# A helical minibinder against RuvA

The target is RuvA from Microbacteriaceae, a subunit of the complex that drives Holliday junction branch migration. The sequence used may cover only one domain.

Target sequence: MISSLRGTVLSSSGSTVVLEVGGIGYSVAVTPQHALLLAPGHEASLRTKLIVREDDLALFGFEDEEGLQVFELLIGVTGVGPKSALGVLGHLTPGQIAQAIADEDDAAFRKVSGIGPKTAKLITVSLAGKLRVAPPPPRVRPCRPPRSATACATP

Starting design, a minibinder of 67 residues: SPELLIRYMRRQAEQARRNNGPPEALEHLAQMLLDHLEEQGEPEETRREAARRFQEIIRQFEREMAQ

Modelled complex:
């Protein structure tokens, strides 16, 4: 089931967007980079997750399914709450998060407020193998494998 | 919990009243909250009770907007 909101941006500042849907302004927590891309008066579509805790209810919003899926995986890690998970996505793209986990680079997560050394390690251990790592583009490959018999042999 | 969602629904209904929003917006919100309860695996009886409470809030909103 895809959870999403589509409406008009009423305001966007810091890490909060107010999206008007049918005359109701929904306050949605987003990354600061995402908030900068949302202009008041324009239509936006957000992938959303409702987080209900004992004494708090909040909507979290993402540009796409990938960001939402990474957020959901992050909040499943002990010591990572919704605000910290949003903070991770504010510092690292989903691709960068997947790469950091694959590389066991827990230092990448320690930049985020609320994520200490123990929690950063738990992220890399708990999410190992659970995120797709986008294939890197070829960097310095003047010839391709299908042409290797000719191109790689002849400069 | 359903009670937290019911409080949230009431808060949004008050905002909609101040902004002269249409009752359809609250119907949409109610459906979002019910979908959340289903996604969380809440029992059908609990979801039906929440639905009844959401509809009571919408009916109260409609009465208040008609005054």
């Amino acid at each position: 089931m895809i959870s999403s909101l589509r409406g008009t941006v009423l305001s966007s500042s810091g890490s909060t967007v107010v999206l008007e849907v049918g005359g109701i302004g929904y306050s949605v927590a987003v990354t600061p980079q995402h908030a900068l891309l949302l202009a008041p008066g324009h239509e936006a579509s957000l992938r959303t997750k409702l987080i209900v805790r004992e004494d708090d209810l909040a909507l979290f919003g993402f540009e796409d399914e990938e960001g939402l899926q990474v957020f959901e995986l992050l909040i499943g890690v002990t010591g990572v709450g919704p605000k910290s998970a949003l903070g991770v996505l504010g510092h690292l793209t989903p691709g960068q998060i997947a790469q950091a986990i694959a590389d066991e680079d827990d230092a990448a997560f320690r930049k985020v407020s609320g994520i200490g050394p123990k929690t950063a390690k738990l992220i890399t251990v708990s999410l190992a193998g659970k995120l797709r790592v986008a294939p890197p583009p070829p960097r310095v490959r003047p010839c391709r494998p299908p042409r290797s018999a000719t191109a790689c042999a002849t400069p | 919990s359903p009670e937290l969602l019911i409080r949230y629904m009431r808060r949004q209904a008050e905002q909609a009243r101040r902004n002269n929003g249409p009752p359809e917006a609250l119907e949409h919100l109610a459906q979002m909250l019910l979908d959340h309860l289903e996604e969380q695996g809440e029992p059908e009886e609990t979801r039906r009770e929440a639905a009844r409470r959401f509809q009571e809030i919408i009916r109260q909103f409609e009465r208040e907007m008609a005054q």

All structures and outcomes described here are computed, and none has been measured in an experiment.

The starting design lays two helices against a surface made largely of strands and loops. In the first helix, L4 rests on the target's D55 and D56, L5 on its V52 and L57, and Y8 on its L57. Binder P22, A25 and L26 gather around target G22 and I24. Along the second helix, L29 meets target Y26, M32 meets target L5, and H36 covers target L50 and V52. Binder E39 forms a salt bridge with target K49 but also lies near the like-charged target E72.

Each candidate makes replacements in the working design, the best binder up to that point, and is compared with it.

1. With N19→Q/L26→F, predicted affinity falls sharply. In the working design, binder N19 grazes target G23 and L26 lies against target I24. The candidate cannot be placed with confidence, so its new contacts are unknown. Both side chains grow and might crowd this end of the site, but neither can be singled out. The starting design is kept.

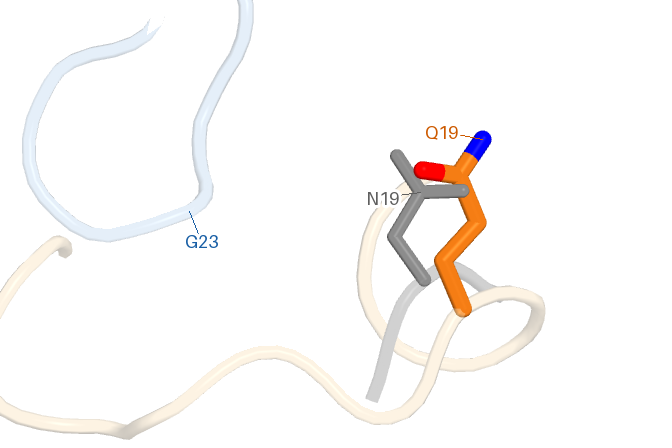
N19→Q near target G23, with the candidate laid onto the earlier pose; in the close-ups the old side chain is gray, the new one orange and the target's residues blue. In every panel, a dashed line is a polar contact in that particular model; the text counts only contacts that most of the models share.

2. L4→Y/L26→F is strongly disfavored by the calculation. Aromatic rings replace the leucines that meet target D55 and D56 at one end of the site and I24 at the other, and again no reliable binding arrangement emerges. Suspicion falls on L26→F, shared with the previous candidate, although it is never tested alone.

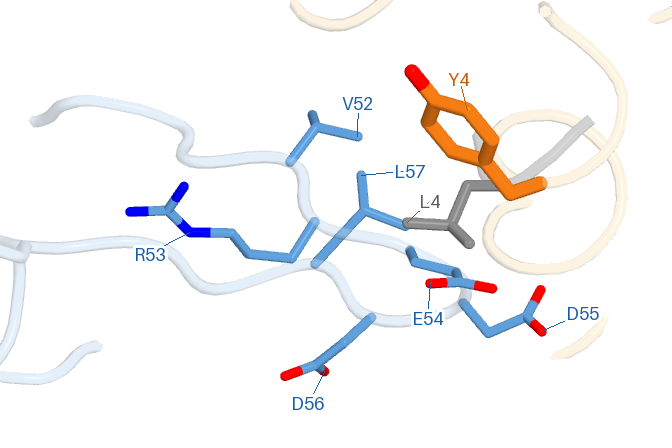
L4→Y beside target residues V52 through L57.

3. Computed binding goes down steeply with A25→R/L26→M. Binder A25 sits against target G22 and I24, with L26 also on I24, and the model finds no dependable position for the altered binder. A long, charged arginine may not fit where a methyl group lies, though losing L26 could also be responsible.

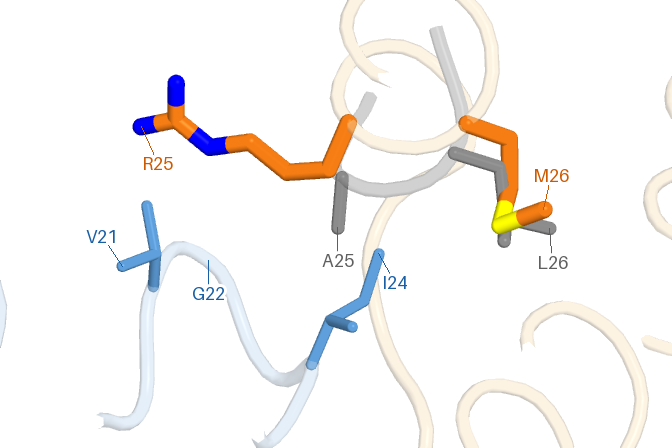
A25→R/L26→M with target V21, G22 and I24.

4. L4→H makes the modelled interaction weaker. The leucine lies against target D55 and D56, whereas the histidine touches target E54 and hydrogen-bonds to its backbone. The new bond apparently does not repay the loss of the leucine's contacts, and the replacement is dropped.

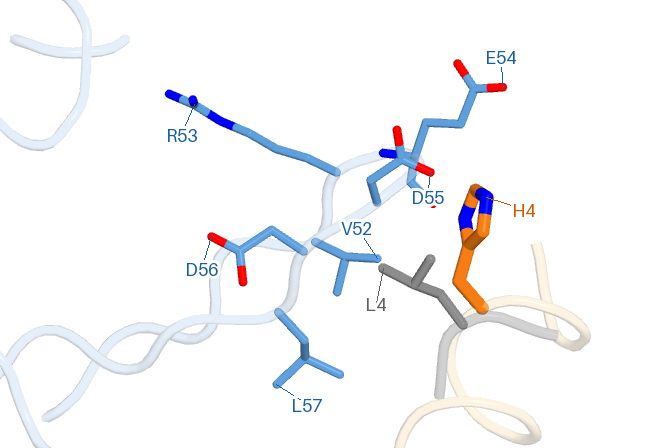
L4→H alongside the target stretch from V52 to L57.

5. The candidate Y8→L/L29→Y is far inferior by the score. It removes the ring resting on target L57 and adds one where binder L29 meets target Y26. Its placement is too uncertain to show whether the cause is a gap at the first position, crowding at the second, or something else.

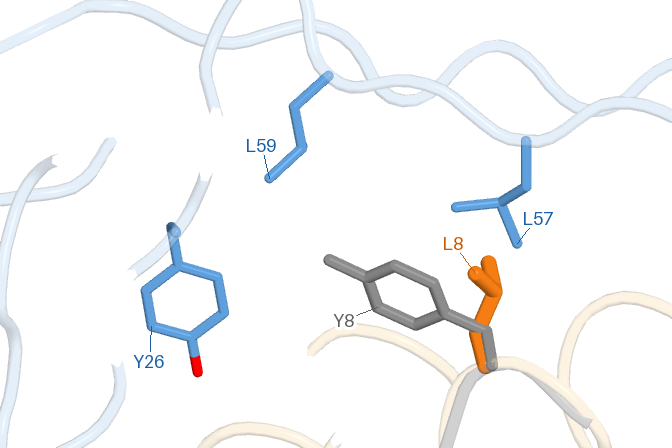
Y8→L laid onto the earlier pose, with target Y26, L57 and L59.

6. L4→V/Y8→F leaves predicted affinity about where it was. The valine touches target V52 instead of D55 and D56, the phenylalanine keeps the tyrosine's contact with target L57, and binder M32 loses target L5. The hydroxyl of Y8 seems dispensable in this combination. With no gain, the starting design remains the working design.

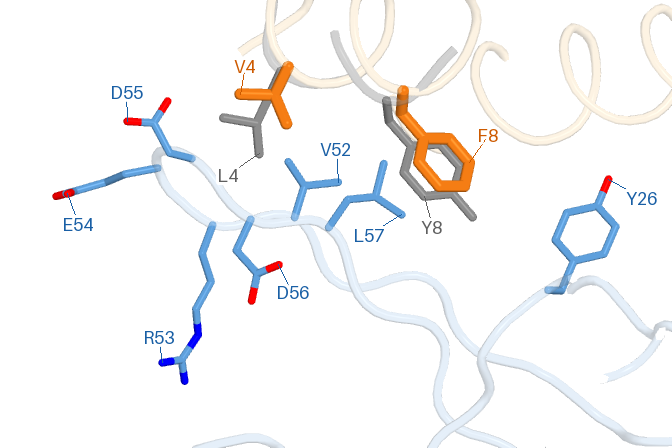
L4→V/Y8→F with target Y26 and residues V52 through L57.

7. With S1→I/H28→N, computed binding goes down. Binder S1 only brushes target V52, the isoleucine makes no lasting contact, and neither histidine nor asparagine at binder position 28 engages the target steadily. The contacts do not explain the decline, and the pair is set aside.

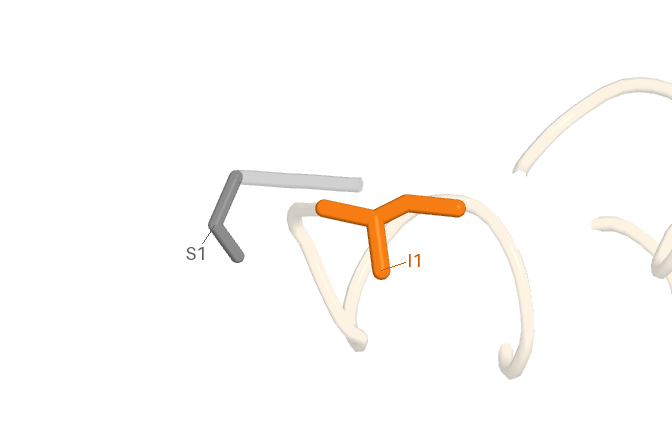
S1→I with the old binder laid onto the new pose; no target residue is close enough to be drawn.

8. H36→A raises predicted affinity greatly. The histidine covers target L50 and V52, while the alanine touches only L50. Binder M32 loses target L5, but H28 and Q31 now reach target I2, and D35 hydrogen-bonds to the backbone of that residue. A plausible reading is that the bulky side chain props the second helix away from the target, and a methyl group lets it settle toward the target's N-terminus. This candidate becomes the working design.

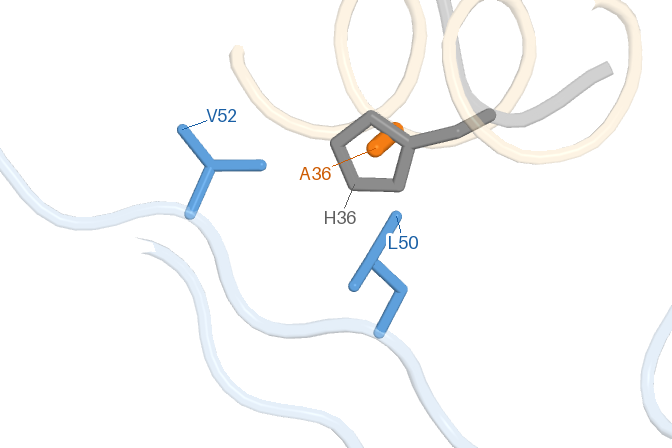
H36→A facing target L50 and V52.

9. The calculation disfavors H28→M/D35→W. Binder H28 rests on target I2, whereas the methionine only skims target L5, V21 and Y26. The tryptophan touches target M1 and I2 but lacks the aspartate's hydrogen bond to the I2 backbone. Extra hydrophobic bulk seems a poor exchange for the existing contacts, though the two effects cannot be separated.

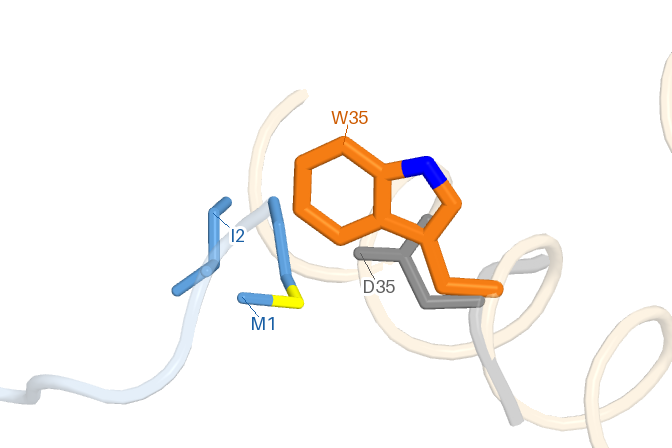
D35→W next to target M1 and I2.

10. The modelled interaction gets stronger with L4→F/Q40→K. The phenylalanine keeps target D55 and D56 and extends to L57, giving that nonpolar side chain a broad partner. The glutamine touches target V52 and hydrogen-bonds to its backbone; the lysine lies along target V52 and R53 and forms a salt bridge with E54. Binder S1 also gains a backbone hydrogen bond with target E54, and A36 reaches target V52. Either replacement could account for the gain, and both are carried forward.

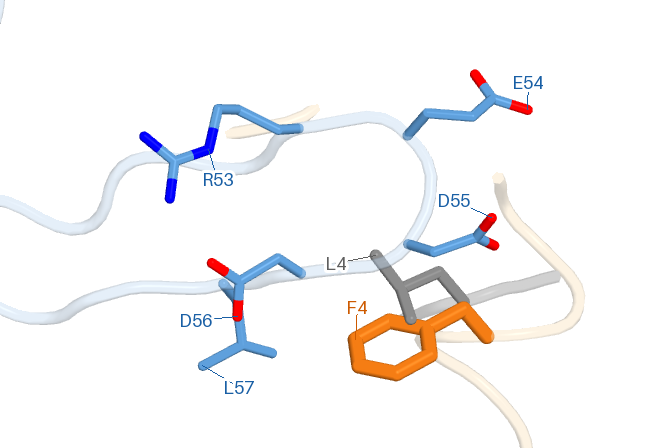
L4→F with target R53, E54, D55, D56 and L57.

11. Q12→K/L33→I is superior by the score. The lysine keeps the glutamine's contact with target I24 and adds a hydrogen bond to the backbone of target G25. The isoleucine sits firmly on target L50 and L57, which the leucine hardly reaches. Binder L26 gains target I24, and M32 gains target L5 and Y26, while binder L5 and A36 lose target V52 and K40 loses target R53. The new bond and closer nonpolar fit probably outweigh these losses. Both replacements enter the working design.

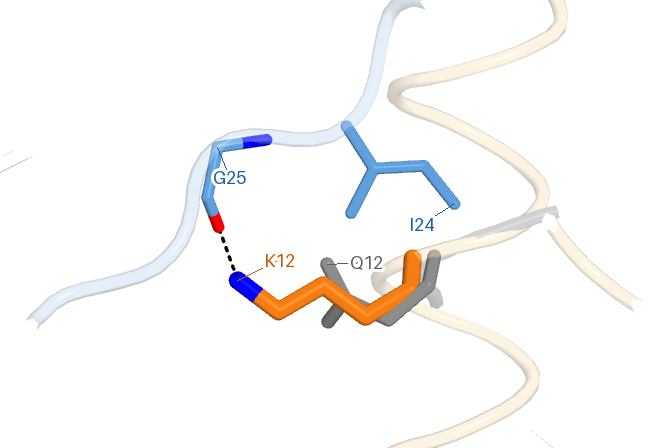
Q12→K beside target I24 and G25.

12. Computed binding holds roughly level with I33→G/E39→D. Glycine gives up most of the contact with target L50 and L57. Aspartate keeps the salt bridge to target K49, loses target M1 and is no longer close to target E72. Binder H28 gains a hydrogen bond to the backbone of target S4, A36 regains target V52 and K40 regains target R53, but L37 loses target V52 and K40 loses its hydrogen bond there. Reduced repulsion and the new contacts may offset the losses. The working design is unchanged.

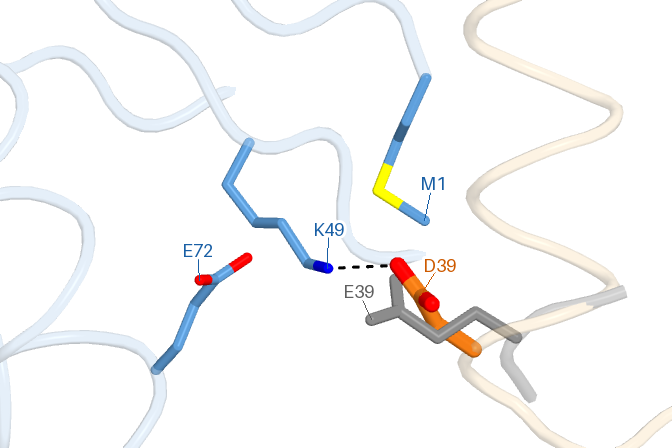
E39→D with target M1, K49 and E72.

13. For K12→Y/L29→M, predicted affinity falls a long way. The tyrosine still touches target I24 but makes no hydrogen bond to the G25 backbone, and the methionine meets target Y26 as the leucine does. Binder F4 gains target E54, while L26 loses target I24 and K40 no longer rests against target V52. The missing bond is a likely contributor, though the methionine may also disturb the fit.

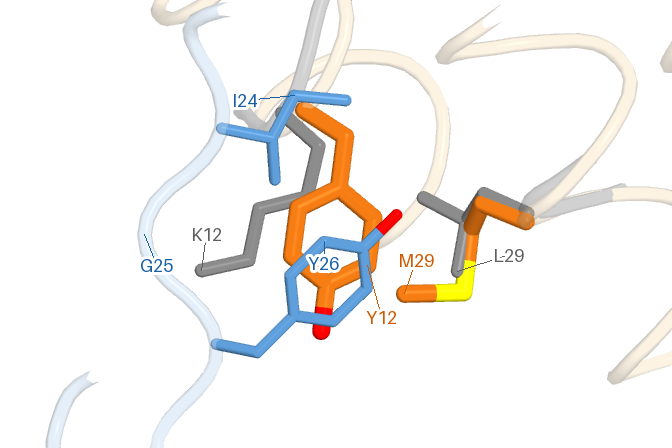
K12→Y/L29→M against target I24, G25 and Y26.

14. A36→I makes the modelled interaction much weaker. The isoleucine touches both target L50 and V52, where alanine touches only L50, yet binder M32 loses target L5 and Y26 and binder L37 loses target V52. Like histidine, it appears to act as a wedge: the larger side chain makes more contact itself while keeping its neighbors from the target. Alanine stays.

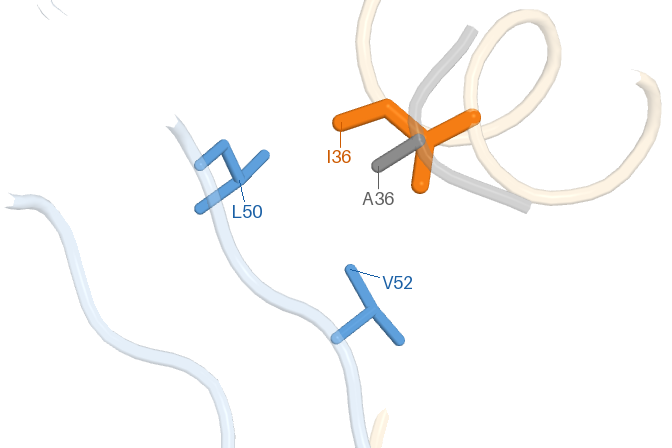
A36→I facing target L50 and V52.

15. The calculation has no clear preference for or against L5→M. Both binder side chains rest on target L57, although K40 loses its side-chain packing against target V52. Two nonpolar residues of similar size seem to serve equally here, and the leucine is retained.

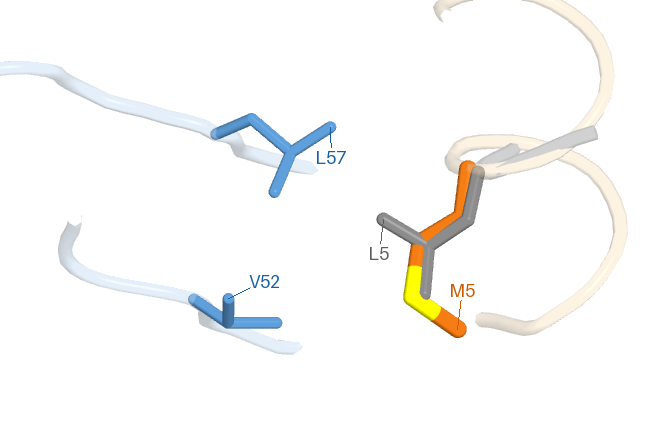
Binder replacement L5→M near target V52 and L57.

16. With A36→I/K40→R, computed binding goes down markedly. The arginine reproduces the lysine's contact with target V52 and its backbone hydrogen bond. The isoleucine again spans target L50 and V52, with the same losses at binder M32 and L37. Since A36→I alone gives a similar outcome, it is the probable cause, and the arginine does not rescue it.

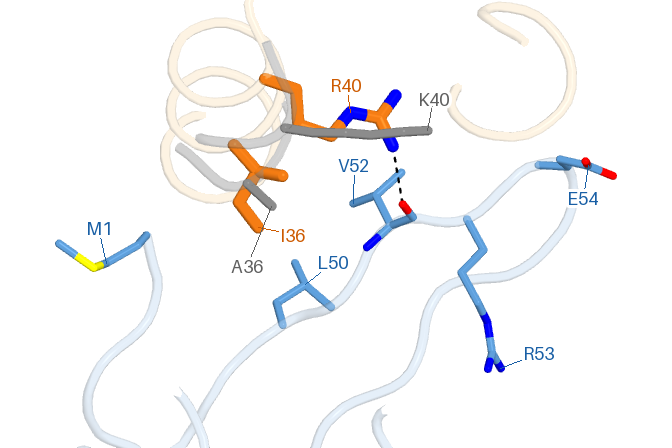
A36→I/K40→R with target M1, L50, V52, R53 and E54.

17. K12→Y/P22→Y is inferior by the score. Tyrosine at binder position 12 again keeps target I24 and forfeits the bond to the G25 backbone. At binder position 22, tyrosine meets target G22 as proline does, and binder Q15 gains target I24. Two declines sharing K12→Y suggest that the lysine's hydrogen bond matters, although each involves a second replacement.

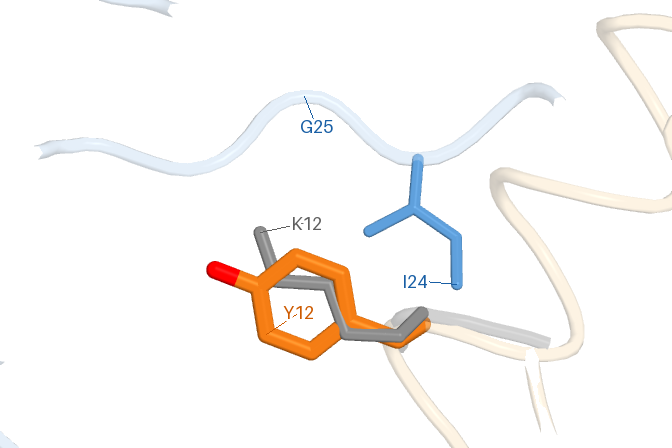
K12→Y beside target I24 and G25.

18. Predicted affinity is essentially unchanged by R17→K/K40→Q. Neither residue at binder position 17 has a stable target contact. At position 40, glutamine touches target V52 and hydrogen-bonds to its backbone just as lysine does, so a positive charge seems unnecessary there. This hints that L4→F matters more than Q40→K in candidate 10, though the background now differs. The working design stands.

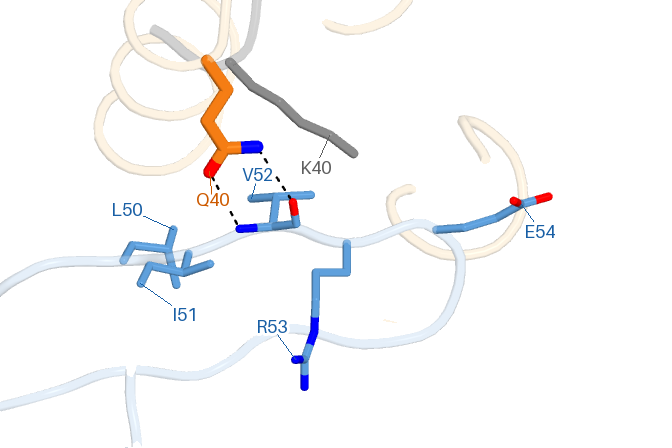
K40→Q along target residues L50 through E54.

The best design overall is candidate 11, which carries L4→F/Q12→K/L33→I/H36→A/Q40→K. Its predicted affinity is far above that of the starting design, and its interface is modelled with confidence.

Final design: SPEFLIRYMRRKAEQARRNNGPPEALEHLAQMILDALEEKGEPEETRREAARRFQEIIRQFEREMAQ

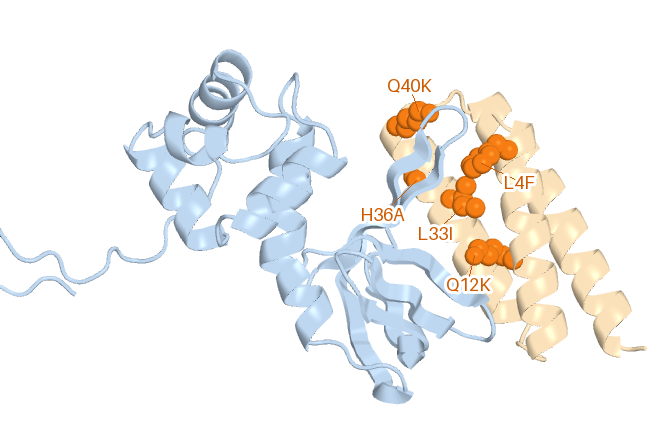
The whole final complex, with the target pale blue, the binder pale orange and the side chains that differ from the start as orange spheres.

On this target, the predictions favor close nonpolar coverage of L50, V52 and L57. Binder F4, L5, Y8, I33, A36 and L37 supply it, with M32 and L29 extending the surface toward target L5 and Y26. The clearest requirement is a small side chain at binder position 36, where alanine is far superior by the score to histidine or isoleucine. There is more latitude elsewhere: binder position 5 accepts methionine, position 8 accepts phenylalanine alongside L4→V, and position 33 even accepts glycine alongside E39→D.

Around this core, the calculation favors designs that hydrogen-bond to exposed target backbone, with lysine at binder position 12 reaching G25, and lysine or glutamine at position 40 reaching V52. An acidic residue at binder position 39 pairs with target K49. Near target G22 and I24, binder A25 and L26 are best left in place, since every candidate that alters them loses a dependable pose. The predictions argue against bulk at binder position 36 and histidine at position 4. On the less certain evidence of paired replacements, they also argue against tyrosine at position 12 and large hydrophobic residues at positions 28 and 35.